# An antibody Fv against an actinomycete ATP-binding protein

Target, an ATP-binding protein from Actinomycetes or possibly one domain of it: MEIRIGITNTGRELSFETDEAAADVKKSVASALDSGATHVTFTDNKGNAFIVPTTGLAYVEIGTEESRRVGFVA

Starting Fv: VH: EVQLVESGGGLVQPGGSLKLSCAASGFTFSSDTINWVRQAPGKGLEWVARIYSGILSYDTYYADSVKDRFTISRDDSKNTAYLQMNNLKTEDTAVYYCARLAEQSKKKKTYWGQGTLVTVSS VL: QTVVTQEPSLTVSPGGTVTLTCGSSTGAVPGGNHPNWVQQKPGQAPRGLIGSTNSRLSGTPARFSGSLLGGKAALTLSGVQPEDEAEYYCLLAHSSYAVFGGGTKLTVL

Folding the sequences together gives this model.
Amino acid sequence: MEIRIGITNTGRELSFETDEAAADVKKSVASALDSGATHVTFTDNKGNAFIVPTTGLAYVEIGTEESRRVGFVA
Amino acid sequence: EVQLVESGGGLVQPGGSLKLSCAASGFTFSSDTINWVRQAPGKGLEWVARIYSGILSYDTYYADSVKDRFTISRDDSKNTAYLQMNNLKTEDTAVYYCARLAEQSKKKKTYWGQGTLVTVSS
Amino acid sequence: QTVVTQEPSLTVSPGGTVTLTCGSSTGAVPGGNHPNWVQQKPGQAPRGLIGSTNSRLSGTPARFSGSLLGGKAALTLSGVQPEDEAEYYCLLAHSSYAVFGGGTKLTVL
Repeated sequence: MEIRIGITNTGRELSFETDEAAADVKKSVASALDSGATHVTFTDNKGNAFIVPTTGLAYVEIGTEESRRVGFVA
Repeated sequence: EVQLVESGGGLVQPGGSLKLSCAASGFTFSSDTINWVRQAPGKGLEWVARIYSGILSYDTYYADSVKDRFTISRDDSKNTAYLQMNNLKTEDTAVYYCARLAEQSKKKKTYWGQGTLVTVSS
Repeated sequence: QTVVTQEPSLTVSPGGTVTLTCGSSTGAVPGGNHPNWVQQKPGQAPRGLIGSTNSRLSGTPARFSGSLLGGKAALTLSGVQPEDEAEYYCLLAHSSYAVFGGGTKLTVL
């Protein structure tokens, strides 16, 4: 399962593969936000850790589905 | 100073609808999780609904008692959350609070509004 | 349906010590950010007291402490004051739901 993390104030995206269930990754992020933690830690399927400041999170996208964001111009 | 101010409560007949608003000020609303909590007269607190920020794609969750009847939403440009309540029942009669229930590590605070009364009665 | 159980009422003398408990129908109460404590005085909005099991929120007097005790969350008041007379709610928070207990009415006599 692929995880993509948008970083605030840049166009940069961090991505990696994990064996964790999507719901568990969501729970981990929600727990950090809800407890006021300063960082969120992600682990990939090779045991590498990615430590991301919560203030640096723009989005956490779980899965590989391509989504197209289209603004409506009236 | 952080404030949450609920509005939109009132008297409605069973089967009716109301939309509650929660206006926020004094904090970064767009990064916070917002909850609705209600309290029936003389009763305890009951969690109703949650909406996450854009960090978690505005995911929403509901108590079973209100699922499919209530819709939580937010407009970050107006620093406002909403609770659309449809097909109201007498058991929905309560004071409805807007709340930020999780502590923030910097400030170690939760925040509650003063509530808005919803009465569902014939 | 998860049910969160609290003592309906407790009485304590001023200066005394009392412990309120919070049990879950699903088993032992997990620690971490799950247990939270909320105070409500008559005619007032609720206010948070303890987050994340044992973290005193801003403005919470030091006489309040949170812990885990025998598979339950616990709120201990040491040196209780008359103004502590209130209703106390346990909240077990999860990412996809949250459940309040029925509340404990604390009487200070």

Binder residues carry H: for the heavy chain or L: for the light chain, and residues without a prefix belong to the target. Numbering runs sequentially along each chain and follows no antibody scheme.

The site ran along a helix from Lys26 to Ser35, into the loop at Gly36, and across to Leu57 and the strand from Ala58 to Val60. CDR-H2 supplied much of the starting interface. H:Tyr52 lay against Ala30 and hydrogen-bonded to Asp34, H:Leu56 covered Val29, Ala30 and Leu33, and H:Asp59 formed a salt bridge with Lys26. H:Ile55 met Leu33 and Leu57 while making a main-chain hydrogen bond with Val60.

In CDR-H3, H:Ala102 rested on Asp34 and H:Ser105 hydrogen-bonded to the backbone of Gly36. From the light chain, L:Asn33 hydrogen-bonded to Ser31 and L:Ser95 touched Lys27.

All structures and binding effects here are model predictions, and experiments might show otherwise. Each trial was built on and compared with the best design up to that point, called the parent.

## CDR-H2 and its neighbours along the strand and helix

Trial 1 made the substitution H:G54Y, and predicted binding was weaker. The glycine had only grazed Ala58 and Tyr59, and with tyrosine in its place the complex could not be modelled reliably. A broad, rigid ring may be hard to accommodate beside this strand.

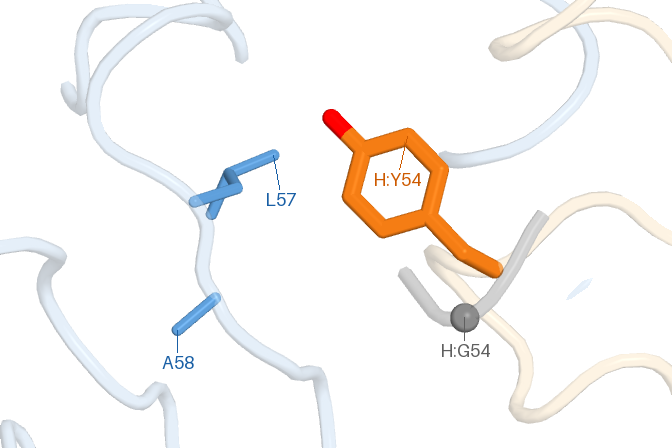
H:G54Y beside Leu57 and Ala58, with the old residue in gray, the new side chain in orange and target residues in blue. Only one of the repeated predictions is pictured each time, with dashes for its possible hydrogen bonds; the text counts only contacts that most of the models share.

In trial 2, H:I55L weakened predicted binding. The isoleucine had fitted against Leu33 and Leu57 with its backbone bonded to Val60, whereas the leucine variant had no dependable placement. Since the two are isomers, shape is the likely issue: branching at the beta carbon may suit both this hydrophobic patch and the extended backbone that pairs with a strand.

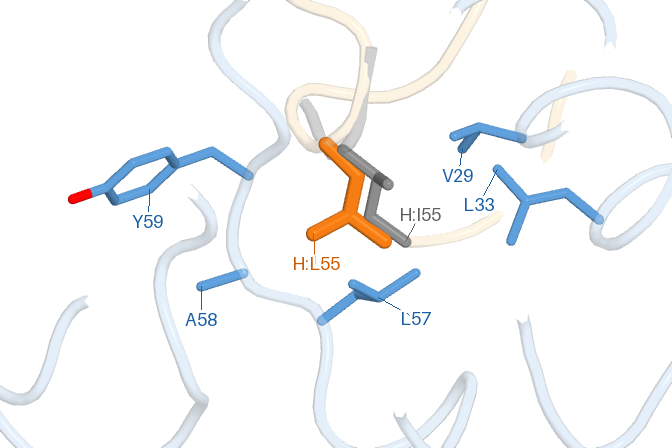
H:I55L overlaid on the parent's pose, with Val29, Leu33, Leu57, Ala58 and Tyr59.

Trial 3 combined H:D59E + H:S105G + L:S95F and gave weaker predicted binding. It lengthened the acid paired with Lys26, removed the serine side chain at Gly36 and placed a large ring beside Lys27. The model left the binding mode uncertain, and the loss cannot be assigned to any one of the three.

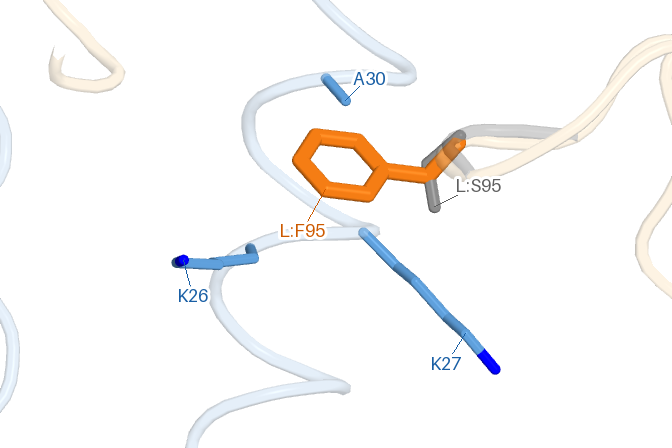
L:S95F overlaid on the parent's pose, near Lys26, Lys27 and Ala30.

With H:Y52R in trial 4, predicted binding was weaker. Arginine could in principle pair with Asp34, but no convincing complex emerged. The tyrosine had offered both a flat surface to Ala30 and a hydrogen bond to Asp34, a combination that a flexible cation probably reproduces poorly.

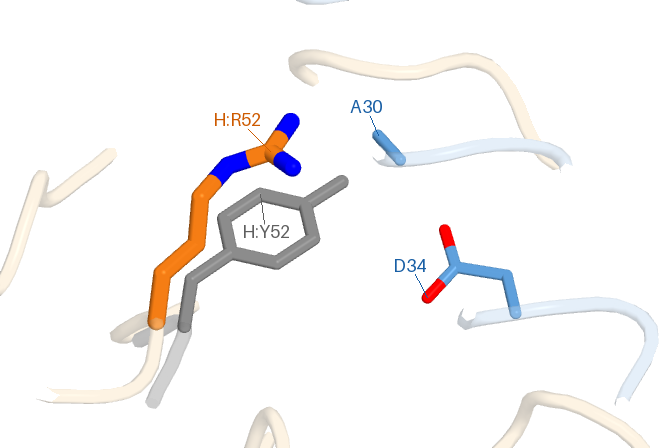
H:Y52R superposed on the parent's pose, with Ala30 and Asp34.

## CDR-L1 and the strand edge

Trial 5 introduced L:P30T, which strengthened predicted binding and was carried forward. Neither proline nor threonine at this CDR-L1 position kept a consistent contact with the target, and the changes appeared elsewhere. H:Arg50 gained a salt bridge with Asp34, and H:Tyr52 settled against Leu33 and Asp34. The hydrogen bond from H:Ser105 to the Gly36 backbone was lost, as was one from L:Asn33 to Ser31. Releasing the proline's backbone constraint may have let the Fv seat differently, though that link is indirect.

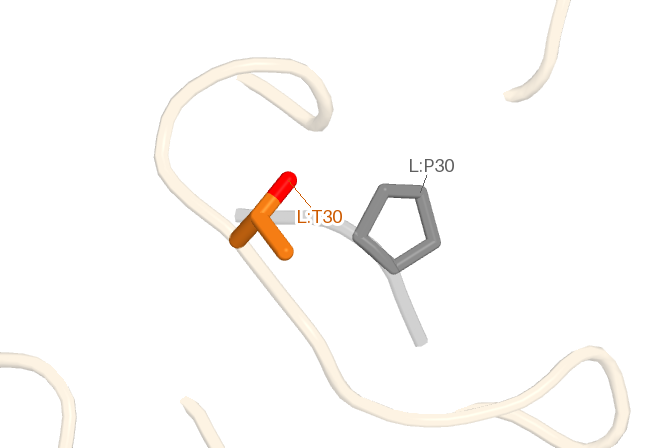
L:P30T, with no target residue near enough to be drawn.

Trial 6 tested H:G54R, and predicted binding was stronger, so this variant became the parent. Where glycine had skimmed the strand, arginine lay against Tyr59, although H:Gln104 lost a contact with Leu33. Tyrosine at this position had done worse, so added bulk alone is an unlikely explanation. A slender, flexible side chain may reach Tyr59 where a stiff ring cannot, with the caveat that the two were tried on different parents.

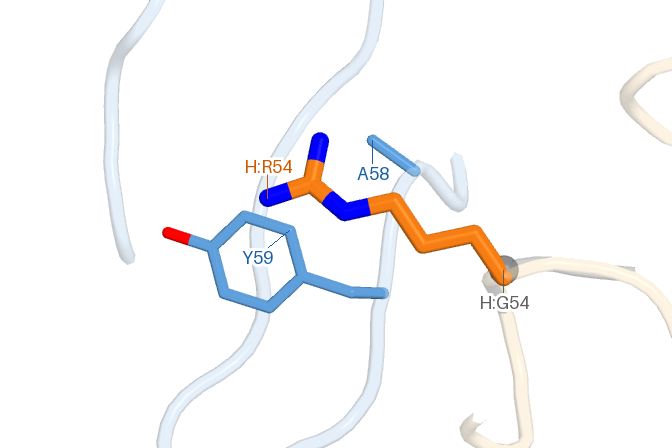
H:G54R beside Ala58 and Tyr59.

## The helix face from Lys26 to Ser35

In trial 7, H:R50F made predicted binding much weaker. Phenylalanine cannot form the arginine's salt bridge with Asp34, and the Fv no longer had a well-defined position. The likely cost was leaving a carboxylate in the interface without its countercharge.

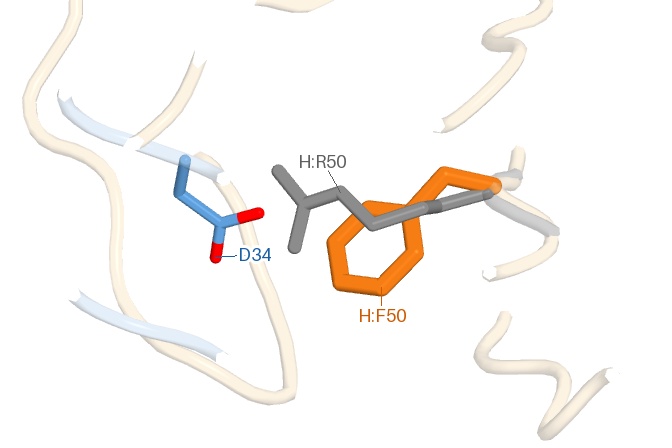
H:R50F overlaid on the parent's pose, next to Asp34.

Trial 8, L:H34D, also gave much weaker predicted binding. The histidine had hydrogen-bonded to Ser31 and leaned on Ser35, while the aspartate variant yielded no trustworthy structure of the complex. A shorter side chain may miss those contacts, and its negative charge would sit close to that of Asp34.

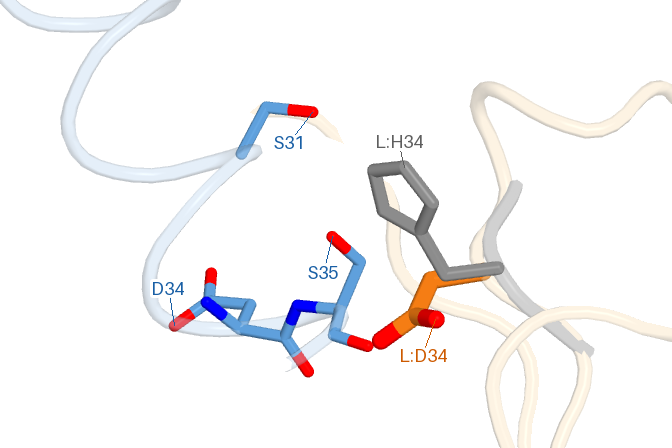
L:H34D superposed on the parent's pose, with Ser31, Asp34 and Ser35.

For H:Y52K + H:D59P + H:A102N, trial 9, predicted binding was far weaker. The ring over Ala30, Leu33 and Asp34 was gone, as was the acid facing Lys26, and a polar amide replaced the methyl group at Asp34. Proline may also have strained the backbone. With three substitutions and no reliable pose, these effects cannot be separated.

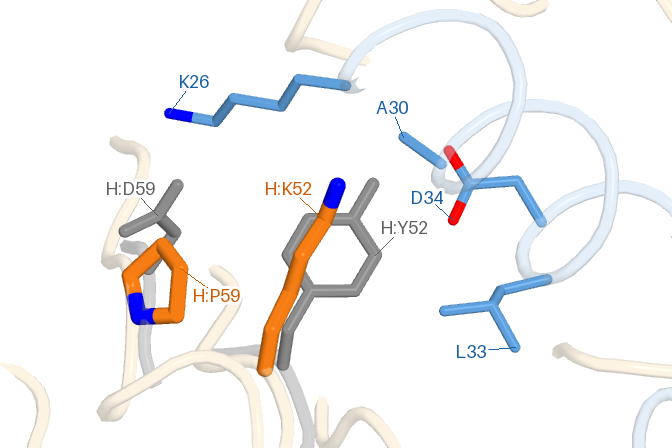
H:Y52K + H:D59P overlaid on the parent's pose, with Lys26, Ala30, Leu33 and Asp34.

Trial 10 tried L:H34S, and predicted binding weakened. Serine lost the hydrogen bond to Ser31 and only brushed Ser35, and the Fv moved on the target. The penalty was milder than with aspartate, which suggests that losing the histidine's reach is costly and that adding a negative charge compounds it.

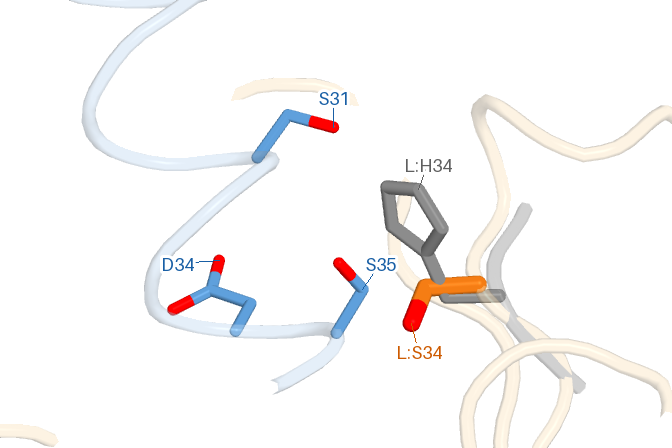
L:H34S beside Ser31, Asp34 and Ser35.

H:D59T, in trial 11, left predicted binding far weaker. Neutral threonine cannot replace the salt bridge with Lys26, and the model could not settle on a complex. This single substitution points to the importance of the charge pair. Glutamate had kept the charge in trial 3, but its companions there obscure whether length matters too.

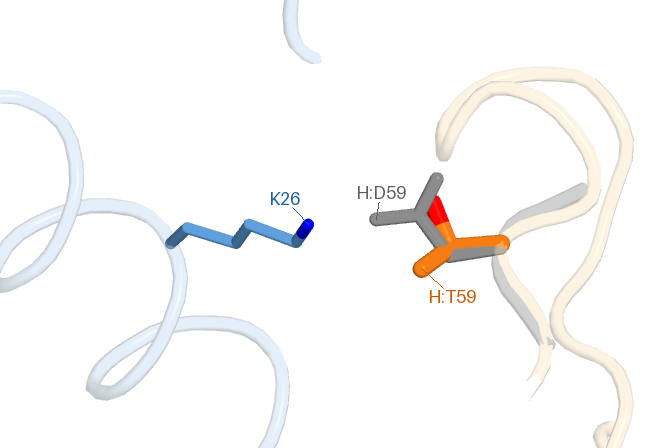
H:D59T superposed on the parent's pose, opposite Lys26.

Trial 12 made H:Y52V, and predicted binding was much weaker. Valine is hydrophobic, but it cannot hydrogen-bond to Asp34 through its side chain and is probably too short to span Ala30 and Leu33. No clear binding mode remained. Together with the arginine result, this suggests that neither polarity nor hydrophobicity alone replaces the tyrosine.

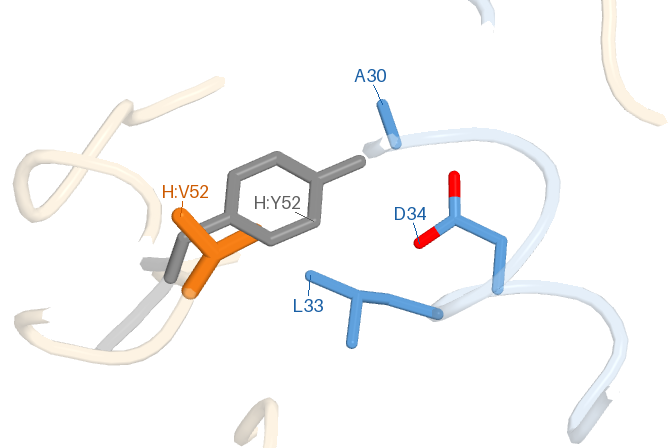
H:Y52V overlaid on the parent's pose, with Ala30, Leu33 and Asp34.

Trial 13 brought together H:Y52K + H:I55W + H:L56F, which greatly weakened predicted binding. Besides removing the tyrosine, it put large aromatics where aliphatic side chains had fitted against Val29, Ala30, Leu33 and Leu57. Crowding is plausible, but the placement of the Fv was uncertain and loss of the tyrosine could have been enough.

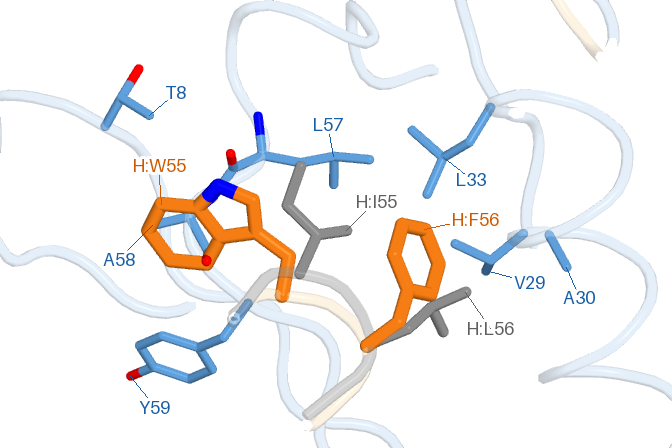
H:I55W + H:L56F superposed on the parent's pose, among target residues including Val29, Ala30, Leu33 and Leu57.

With H:Y52K + H:E103L + L:H34Y in trial 14, predicted binding was again far weaker. H:Glu103 had made only glancing contact with Ser35 and Gly36, whereas H:Tyr52 and L:His34 had both hydrogen-bonded to the helix. That makes the latter pair the likelier suspects, though there was no credible pose to inspect and lysine at H:52 was never tested alone.

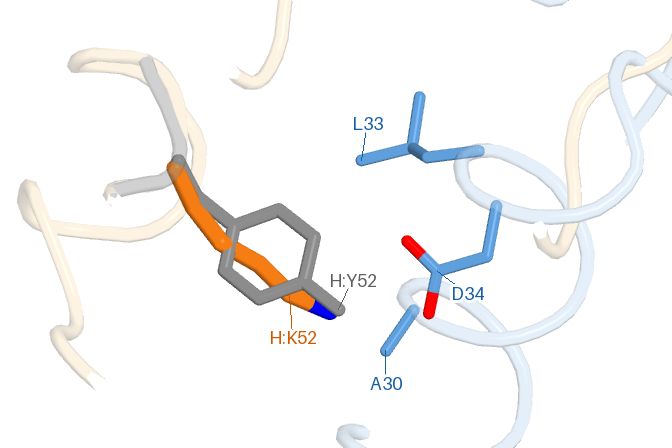
H:Y52K overlaid on the parent's pose, near Ala30, Leu33 and Asp34.

## CDR-H3 at the end of the helix

Trial 15 combined H:I55V + H:A102F + H:K106D, and predicted binding was much weaker. The Fv shifted, so that H:Val55 met Glu20, Val25, Ser28 and Phe42 instead of the isoleucine's partners Leu33, Leu57 and Val60. H:Tyr52 lost its hold on Leu33 and Asp34, hydrogen bond included. H:Phe102 lay on Asp34 and Ser35 and L:His34 gained contact with Asp34, while H:106 made no lasting contact as either lysine or aspartate. Displacement of CDR-H2 probably explains the loss, but which substitution drove it is unresolved.

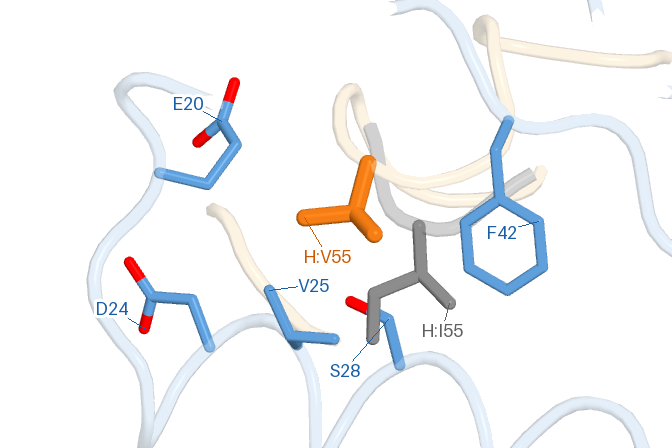
H:I55V with the parent laid onto the new pose, showing Glu20, Asp24, Val25, Ser28 and Phe42.

In trial 16, H:E103N gave weaker predicted binding. Glutamate had lightly touched Ser35 and Gly36, and asparagine kept only the faint contact with Gly36. So small a difference does not readily explain the result.

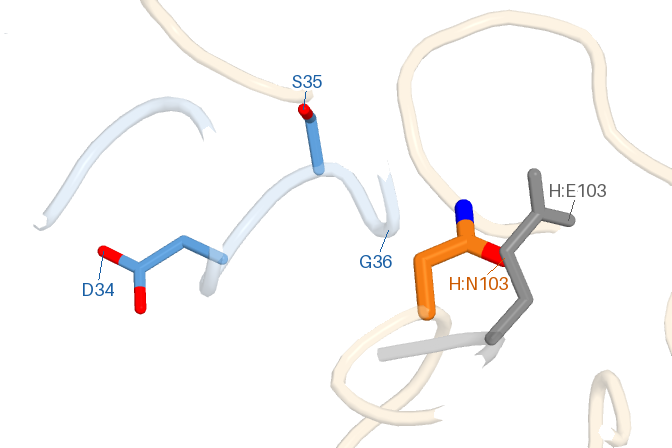
H:E103N near Asp34, Ser35 and Gly36.

Trial 17 combined H:A102F + H:K106G + L:A98I, and predicted binding was stronger, so all three passed into the parent. Phenylalanine rested on Asp34 as alanine had, while H:106 and L:98 had no persistent target contact before or after. L:His34 now pressed against Ser31 and Asp34, and L:Ser52 gained a hydrogen bond to the Ser35 backbone. H:Tyr52 gave up its packing against Asp34 but kept the hydrogen bond. The set may have seated the light chain more closely, although no single member can be credited. It did show that H:Phe102, also present in trial 15, could be accommodated.

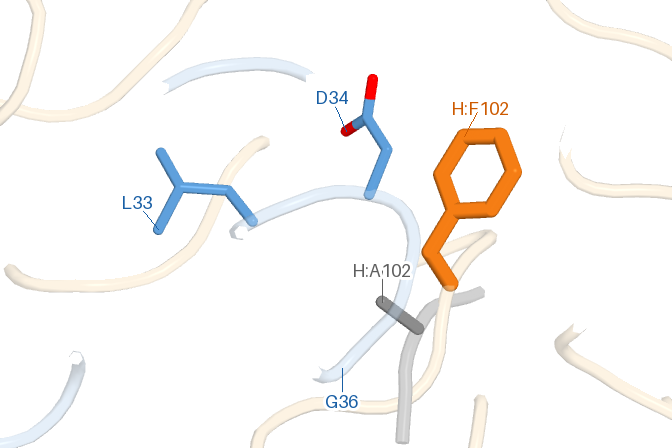
H:A102F beside Leu33, Asp34 and Gly36.

Trial 18 made H:F102K, and predicted binding became far weaker. Despite its positive charge, lysine formed no stable contact with Asp34 or any other target residue. H:Tyr52 also lost Leu33, while L:Ser52 gained packing against Ser35. Since both alanine and phenylalanine had stayed against Asp34, this position appears to suit a nonpolar surface better than a mobile charge.

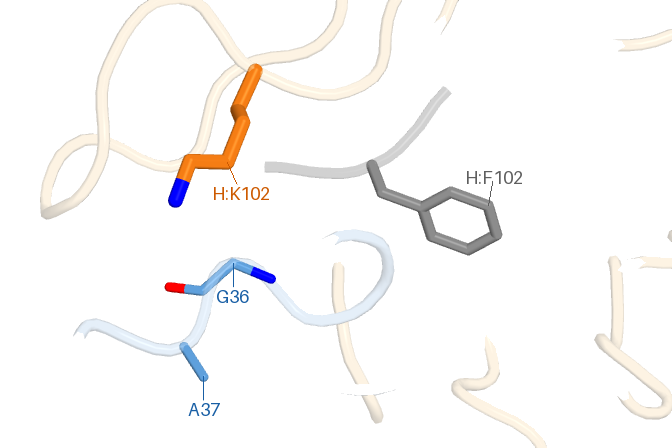
H:F102K with the parent laid onto the new pose, showing Gly36 and Ala37.

## The interface as a whole

The best design was that of trial 17, carrying H:G54R + H:A102F + H:K106G + L:P30T + L:A98I. Its predicted binding was far stronger than that of the starting Fv, and its interface was modelled with confidence.

Final Fv: VH: EVQLVESGGGLVQPGGSLKLSCAASGFTFSSDTINWVRQAPGKGLEWVARIYSRILSYDTYYADSVKDRFTISRDDSKNTAYLQMNNLKTEDTAVYYCARLFEQSGKKKTYWGQGTLVTVSS VL: QTVVTQEPSLTVSPGGTVTLTCGSSTGAVTGGNHPNWVQQKPGQAPRGLIGSTNSRLSGTPARFSGSLLGGKAALTLSGVQPEDEAEYYCLLAHSSYIVFGGGTKLTVL

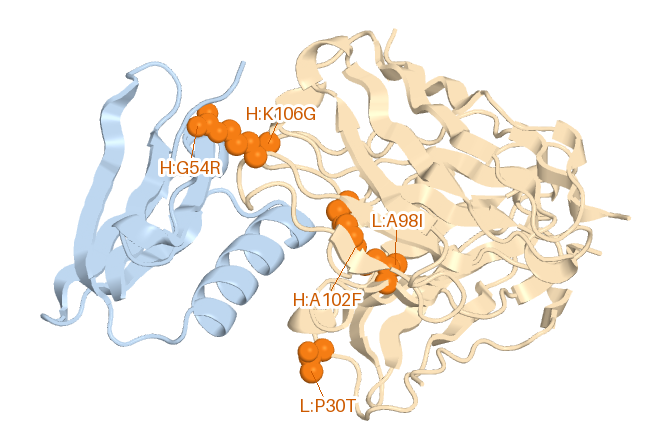
The whole final complex, with the target in pale blue, the binder in pale orange and side chains that differ from the start as orange spheres.

The predictions favor a binder that meets the helix with complementary charges and a closely fitted hydrophobic patch. That means arginine at H:50 for Asp34, aspartate at H:59 for Lys26, and tyrosine at H:52 to cover Ala30 and Leu33 while hydrogen-bonding to Asp34. Isoleucine at H:55 links Leu33 and Leu57 to the strand at Val60. Leucine at H:56 completes the patch, although it was never varied alone.

Around that core, they favor arginine at H:54 against Tyr59, histidine at L:34 between Ser31 and Ser35, and a nonpolar residue at H:102. Glutamate was preferred to asparagine at H:103, whose main chain bonded to that of Gly36 in the final model, and L:Ser52 held the Ser35 backbone. Positions outside the contact surface, such as L:30, can also help.

The predictions argue against removing either salt bridge, replacing H:Tyr52 or reshaping H:Ile55. They also disfavor tyrosine at H:54, lysine at H:102, and a small or, above all, acidic side chain at L:34.